The target is a hemerythrin domain-containing protein from Clostridia.

Target sequence: MTIALLQKQHEQIHEIIQELLHVPQEKLEEKAFDISMKIGQLAGVLLFHLQSEDKFLYPNLMEHENSHIRSTAVAFTEEMGNLGEKFSAFKAKYMQPKNIKANPEKFRQDLGEIVAELKNRIEREEMELYPLLGK

Starting minibinder: EEERRRIAEELREIALKQLRKFRKEARKIVREARDSGDDFDEEDARKKFRVFLRENLSSFDQYLRALQ

Computed backbone of the complex, before any changes:
């Protein structure tokens, strides 16, 4: 049940990321407002995902009797905190269409970087973190 | 059943808070574009804003149904 919810959230995040990545470089200035709105959508889903994990996943794992499980959970929360800060900076900058229009090449670079980190985190959650539920 | 209902209510509250936050930010985007004198289609932007809110609410409903 809890894993199914978290995986559904991962699917939504991937879908939004694909929509952002599919905007051609030459269309970034024209579609800057649409992109800013889609970034807002991504932020909403991502924050909901993090809060779902904080509420329903981590309390069990961080108080688990097995110290390896506890340390794994702590490492994941620390890594997500760092990613959350990077994403917040990205969102703050690019939910302003003027900043996309001012330097579309920089936007594309920054998008690629944050997307790579998000995809890597999602993969690690499914491969390393979620299997610890129920142990 | 009560535990699942409690979880669903907490998730709904979180989702509504995030939607309110995004609505506030989106209104700021529209205001700043209008004030900057950009060639900006305000009606199209408001339509896209309404679609965004509807899609996000539908997504949250799907998550809540997954808890059943």
């Amino acid at each position: 049940m809890t894993i199914a919810l978290l995986q559904k959230q991962h699917e939504q995040i991937h879908e939004i990321i694909q929509e952002l990545l599919h905007v051609p470089q030459e269309k970034l200035e024209e579609k800057a407002f649409d992109i800013s709105m889609k970034i807002g959508q991504l932020a909403g889903v991502l924050l909901f995902h993090l809060q779902s994990e904080d509420k329903f996943l981590y309390p069990n794992l961080m108080e688990h009797e097995n110290s390896h499980i506890r340390s794994t959970a702590v490492a994941f929360t620390e890594e997500m905190g760092n990613l959350g800060e990077k994403f917040s900076a990205f969102k703050a900058k690019y939910m302003q269409p003027k900043n996309i229009k001012a330097n579309p090449e920089k936007f594309r670079q920054d998008l690629g970087e944050i997307v790579a980190e998000l995809k890597n985190r999602i993969e690690r959650e499914e491969m390393e973190l979620y299997p610890l539920l129920g142990k | 059943e009560e535990e699942r209902r409690r979880i669903a209510e907490e998730l709904r509250e979180i989702a509504l808070k995030q939607l309110r936050k995004f609505r506030k930010e989106a209104r700021k985007i529209v205001r700043e574009a209008r004030d900057s004198g950009d060639d900006f289609d305000e009606e199209d932007a408001r339509k896209k804003f309404r679609v965004f809110l509807r899609e996000n609410l539908s997504s949250f409903d799907q998550y809540l149904r997954a808890l059943q």

Every structure and binding effect described here comes from prediction, and none from measurement.

The modeled complex suggests that I7M+S59N tightens binding relative to the starting design. In the binder's first helix, I7 rests against the target's F56; the longer, more flexible methionine keeps that contact and also reaches the target's M1. In the second helix, S59 has a hydrogen bond to the target's Q12, which N59 only grazes. The added nonpolar contact is a plausible source of the gain, though the mutations are not tested separately. This variant becomes the incumbent, the best design so far and the base for further mutations.

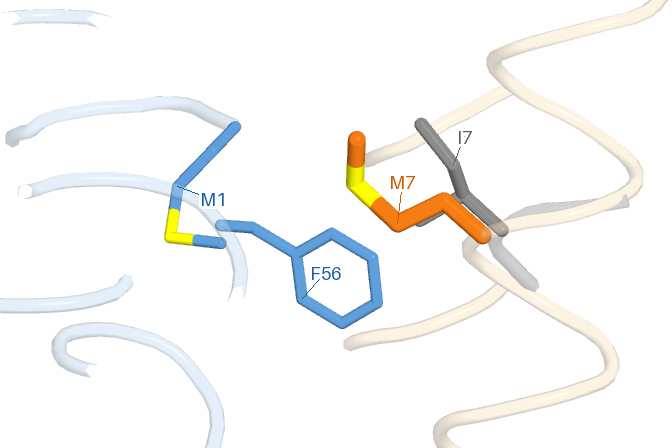
I7M near the target's M1 and F56, with the old side chain in gray, the new one in orange and target residues in blue. The close-ups each come from a single predicted structure, whose polar contacts are dashed; the text goes by what most predictions agree on, which may be fewer bonds.

V30M leaves predicted affinity about where it was. V30, in the first helix, has no consistent contact with the target in this model, and methionine only brushes the target's M37. The extra length seems to find little to hold, and the incumbent stays.

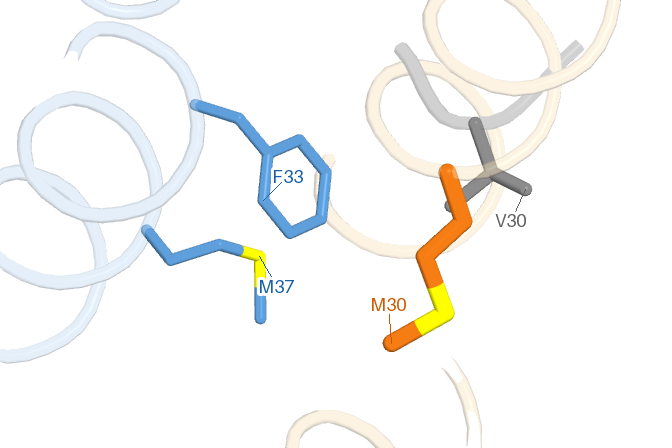
V30M with the target's F33 and M37.

Next comes M7L+F60M, predicted to bind more loosely than the incumbent. The incumbent's M7 touches the target's M1 and F56, while F60, in the second helix, lies against the target's G44 and F48. The variant cannot be placed reliably on the target, so there are no new contacts to compare and no way yet to divide the blame.

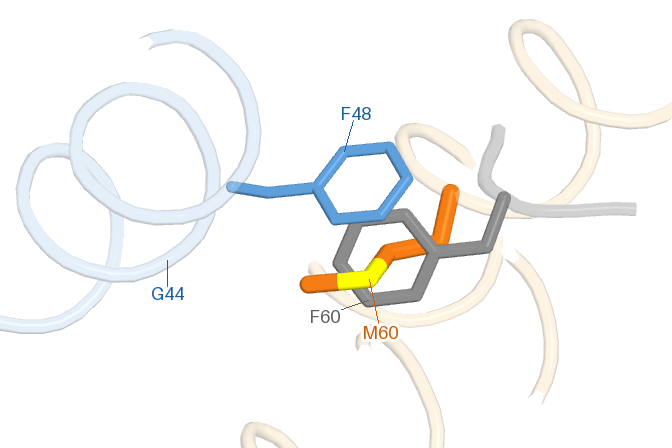
F60M with the target's G44 and F48.

In the prediction, N59D+F60L seems to hurt binding. It puts a negative charge where the binder skims the target's Q12 and removes the aromatic ring from the G44 and F48 patch. Leucine may cover that patch less well, but the docking is again too uncertain to show what happens.

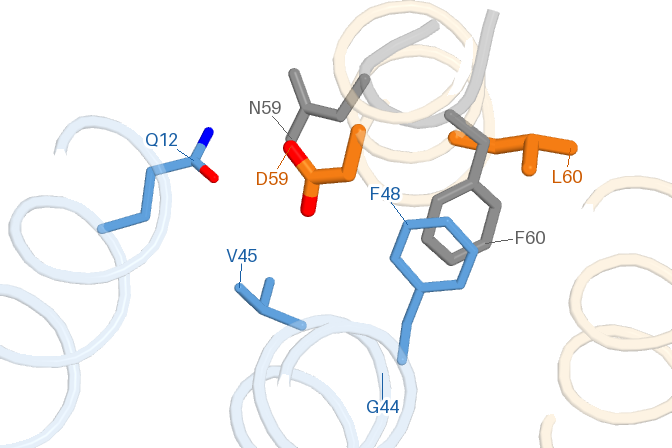
F60L+N59D, laid onto the earlier design's pose, with the target's Q12, G44, V45 and F48.

F60W, applied to the incumbent, yields a looser binder in the model, once more without a trustworthy arrangement of the complex. This time a single mutation is responsible. The target's G44 has no side chain, which leaves a shallow space beside F48. One inference is that phenylalanine fits there and tryptophan's double ring is too large.

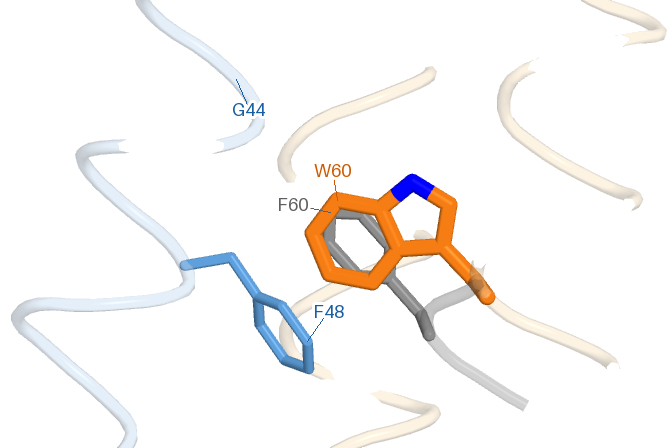
F60W with the target's G44 and F48.

Once F60M is made alone, the predicted interaction is preserved. Methionine meets the same target residues, G44 and F48, so the position does not strictly need a ring. This also suggests that the trouble with M7L+F60M comes from leucine at 7, or from the combination. With no clear gain, the incumbent keeps F60.

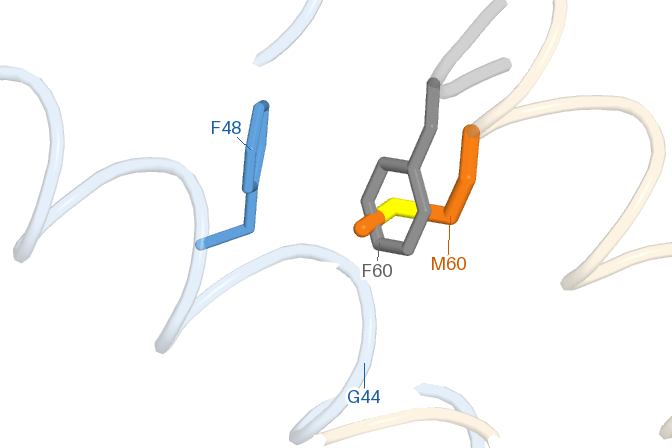
F60M on its own, with the target's G44 and F48.

The modeled complex suggests that Q18I+I29M strengthens binding. Both mutations are in the first helix. Q18 touches the target's L47 and hydrogen-bonds to Q51; isoleucine gives up that bond and settles against G44, L47 and F48, a nonpolar surface that should suit it well. Further along, I29 contacts the target's F33, M95 and P97, whereas M29 keeps F33 and shifts toward S36 and M37. Either change could supply the gain, and both pass into the new incumbent.

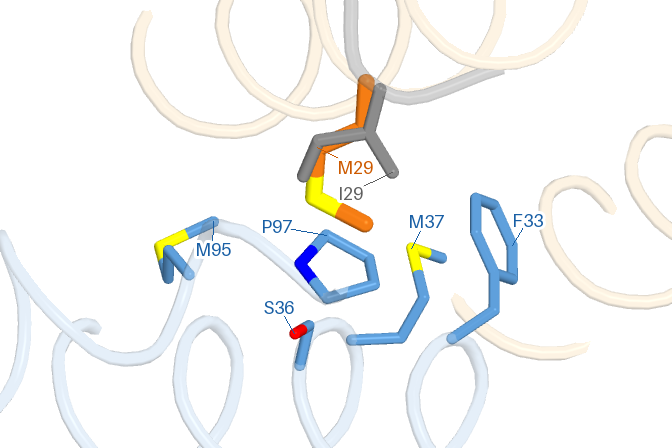
I29M with the target's F33, S36, M37, M95 and P97.

With F22M+E55K+Q62E+Y63D, predicted affinity is essentially unchanged. Binder position 22 trades the target's M37 and G40 for G44. Position 55 goes from a glutamate grazing the target's K38 and Q41 to a lysine near K38, a potentially repulsive pairing. At 62, hydrogen bonds to the target's K8 and Q12 give way to a salt bridge with K8. Y63 spreads across the target's L5, K8, Q9, Q12 and F48, while the smaller aspartate retains L5 and F48 and hydrogen-bonds to Q12. Gains and losses may cancel here, and none of the mutations is kept.

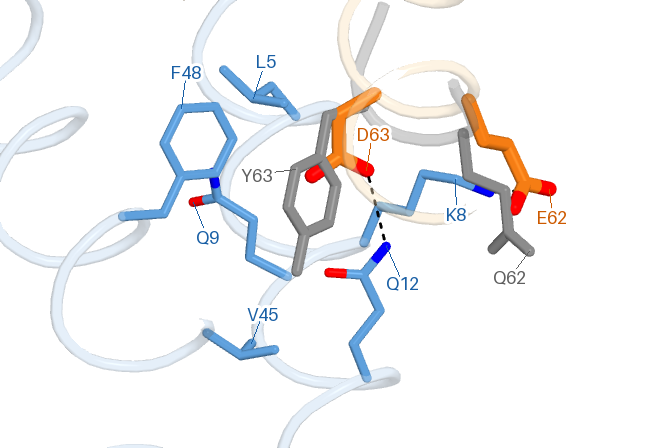
Y63D+Q62E with the target's L5, K8, Q9, Q12, V45 and F48.

Now take I14M+F22I+E55K+L67F, which is predicted to bind far more tightly than the incumbent. In the first helix, I14 contacts the target's F48 and Q51, and methionine extends that reach to S52 and K55. An unbranched side chain can follow a surface that the shorter, branched isoleucine may miss. F22 gives up its hold on the target's M37 and G40, leaving I22 in only glancing contact with G40, A43, G44, K91 and M95. Near the binder's end, position 67 moves from the target's L5 to M1. The binder's new K55 again lies near the target's K38.

Elsewhere, the binder's E10 gains a salt bridge to the target's K55, its M29 reaches P97, and its A33 meets F33. The wider reach of M14 is an attractive explanation, but no mutation here is isolated, and some could be passengers. All four are carried forward.

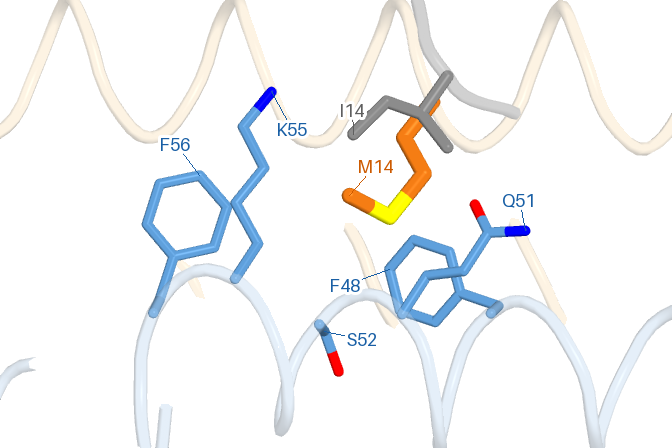
I14M with the target's F48, Q51, S52, K55 and F56, the old binder laid onto the new pose.

E10R+F52A+N56M+F67K seems to matter little for predicted binding. Arginine at 10 loses the salt bridge to the target's K55 but still leans on F56. In the second helix, shrinking F52 to alanine keeps the target's M37 and releases G40 and Q41. Those are picked up by M56, replacing an asparagine that only skimmed the area. K67 loses hold of the target's M1. Methionine may be filling in for the missing ring one helical turn away, but the incumbent stands.

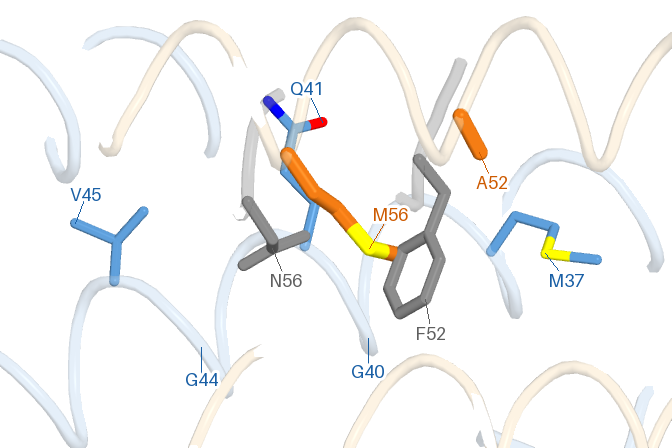
N56M+F52A with the target's M37, G40, Q41, G44 and V45.

A33Y+Q62E yields a binder computed to be equivalent to the incumbent. At the end of the first helix, tyrosine touches the target's F33 just as alanine does, finding no new partner for its bulk. At 62, a hydrogen bond to the target's K8 becomes a salt bridge, with the side chains in close contact. Together these bring no clear benefit, and neither is adopted.

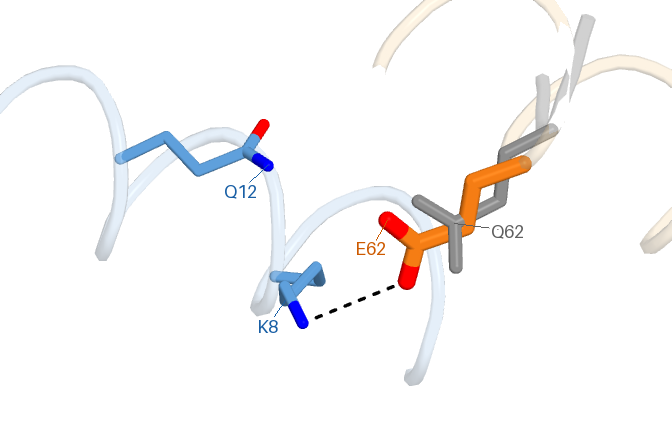
Q62E with the target's K8 and Q12.

Once I22M is made, the modeled interaction is undermined. Methionine presses against the target's Q41 and G44, where isoleucine makes only light contacts. Meanwhile the binder's E10 loses its salt bridge to the target's K55, M14 leaves S52 and E25 leaves M95, although some contacts form elsewhere. Closer contact at 22 may nudge the first helix away from better interactions along its length.

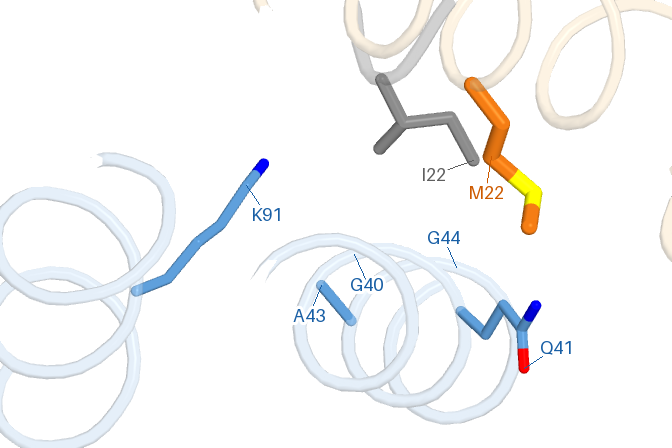
I22M with the target's G40, Q41, A43, G44 and K91.

The modeled complex suggests that Q62E alone loosens binding. Locally this is surprising, since a hydrogen bond to the target's K8 is replaced by a salt bridge to K8 and a hydrogen bond to Q12. But the binder's E10 again loses the target's K55, E25 loses M95 and A26 loses M37. Exposed salt bridges often contribute little, because both charges are already well served by water, and this one may not repay the shifts elsewhere. The earlier neutral variants containing Q62E had other mutations that could have offset it.

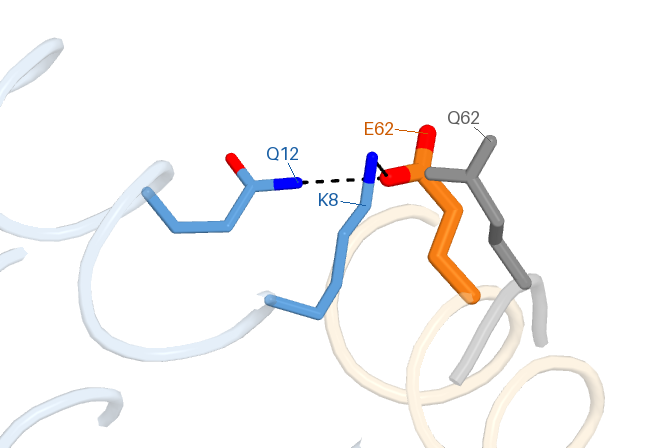
Q62E with the target's K8 and Q12, the old binder laid onto the new pose.

I18M+A26F+F60L+Q62E lowers predicted affinity. M18 keeps isoleucine's partners, the target's L47 and F48, and F26 keeps alanine's partner, M37, so neither finds new ground. L60 loses the target's G44 and only just reaches F48, consistent with leucine being a poor fit there. E62 pairs with the target's K8, while the binder's E10 and K48 lose their salt bridges to K55 and D34. Since Q62E is unfavorable by itself, the cost of the other mutations remains uncertain.

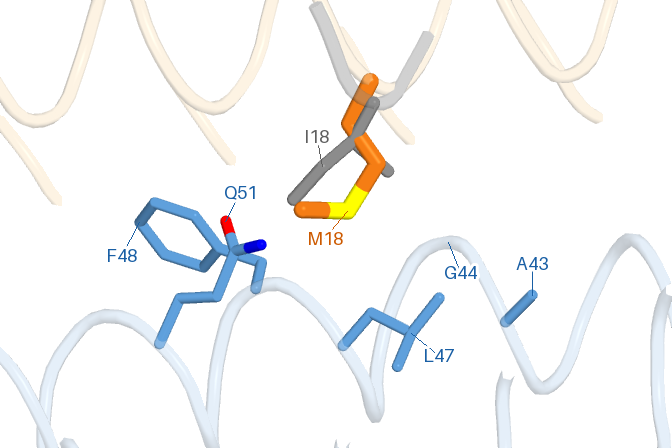
I18M with the target's A43, G44, L47, F48 and Q51.

Next is V30A+Q62E, predicted to be a far looser binder than the incumbent. In the current model V30 sits against the target's F33, which alanine can scarcely reach. E62 engages the target's K8 and Q12 as it does alone, and the binder's F60 slips off G44. The drop is larger than with Q62E by itself, which points to V30A as an added cost.

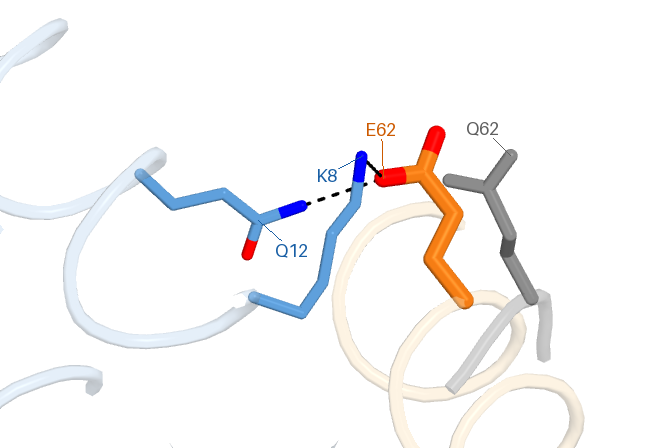
Q62E in the V30A+Q62E variant, with the target's K8 and Q12 and the old binder laid onto the new pose.

L11Y appears to hurt binding in the model. L11, in the first helix, nestles against the target's F48 and F56. Tyrosine keeps both, adds M1 and L5, and hydrogen-bonds to Q9 and S52, while the binder's A26 loses M37. These contacts do not explain the decline. Crowding, or the cost of burying a hydroxyl group, might, and a longer list of neighbors is evidently no guarantee of a better fit.

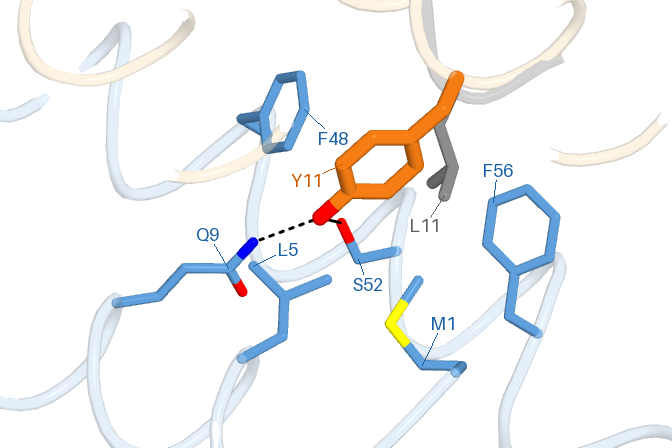
L11Y with the target's M1, L5, Q9, F48, S52 and F56, the old binder laid onto the new pose.

F49Y yields a binder predicted to hold the target more tightly, and it becomes the incumbent. Both rings, in the second helix, only brush the target's M37, and the binder's V30 loosens its contact with F33. A hydroxyl group may suit this peripheral position, but the contacts offer no clear reason for the gain.

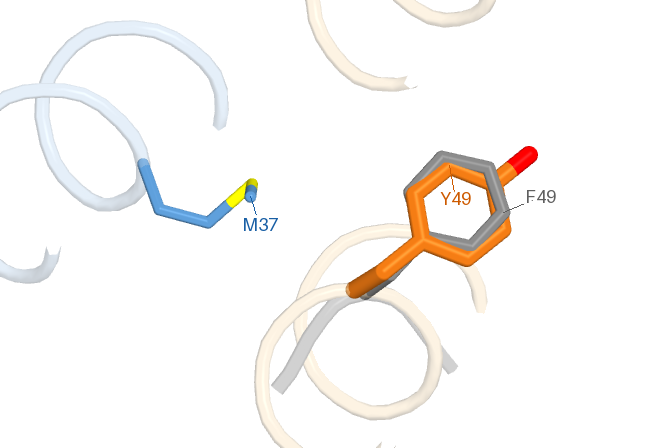
F49Y with the target's M37.

Once V30A+D38N is made, the predicted interaction is greatly weakened. V30 lightly touches the target's F33 and M37, and alanine loses both. Position 38, in the loop between the binder's helices, has no lasting target contact as either aspartate or asparagine. Far from both sites, the binder's E10 loses the target's F56, and L11 and M14 lose S52. D38N is never tested alone, but both variants with A30 fall sharply, whereas M30 was tolerated in an earlier design. Bulk at 30 may therefore support the binder's own shape more than it grips the target.

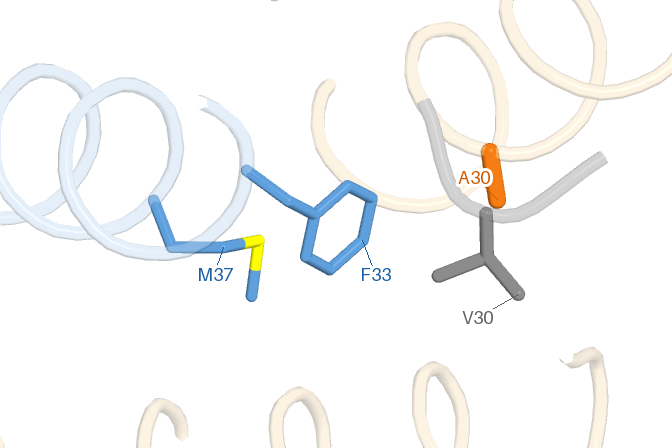
V30A with the target's F33 and M37.

The best design overall is the F49Y variant, which carries I7M+I14M+Q18I+F22I+I29M+F49Y+E55K+S59N+L67F. It is predicted to bind far better than the starting design, and its interface is modeled with confidence.

Final sequence: EEERRRMAEELREMALKILRKIRKEARKMVREARDSGDDFDEEDARKKYRVFLRKNLSNFDQYLRAFQ

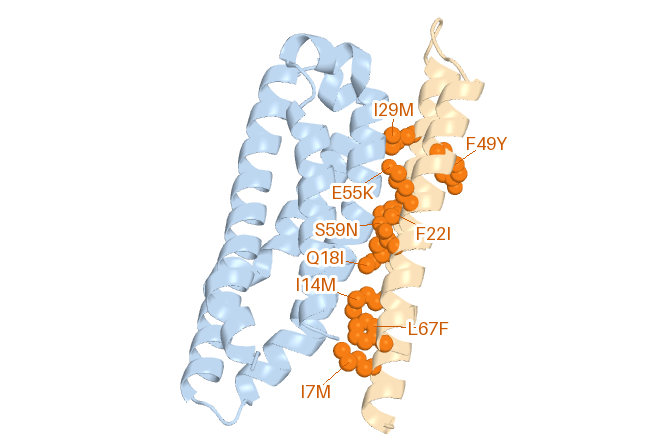
The final complex, with the target in pale blue, the binder in pale orange and side chains that differ from the start as orange spheres.

For this target, the predictions favor a long, mostly nonpolar face built around the target's F48, which is met by the binder's L11, M14, A15, I18, F60 and Y63. At one end, the binder's M7 and F67 cover the target's M1, with M7 also reaching F56 and F67 reaching L5. At the other, M29 spans the target's F33, S36, M37, M95 and P97, with F52 also covering M37. Flexible methionines at 7, 14 and 29 and isoleucine at 18 all belong to improved variants, though each arrived with other mutations. Around the edge, the binder's E10, E25 and K48 pair with the target's K55, K91 and D34, and N59 and Y63 hydrogen-bond to Q12.

The models also favor a measured choice of size: phenylalanine or methionine at binder position 60, leucine over tyrosine at 11, isoleucine over methionine at 22, and something larger than alanine at 30. Tyrosine is preferred to phenylalanine at 49. They argue against tryptophan at 60, probably leucine at 7 or 60, and glutamate at 62, where an appealing new salt bridge comes with weaker predicted binding when introduced alone.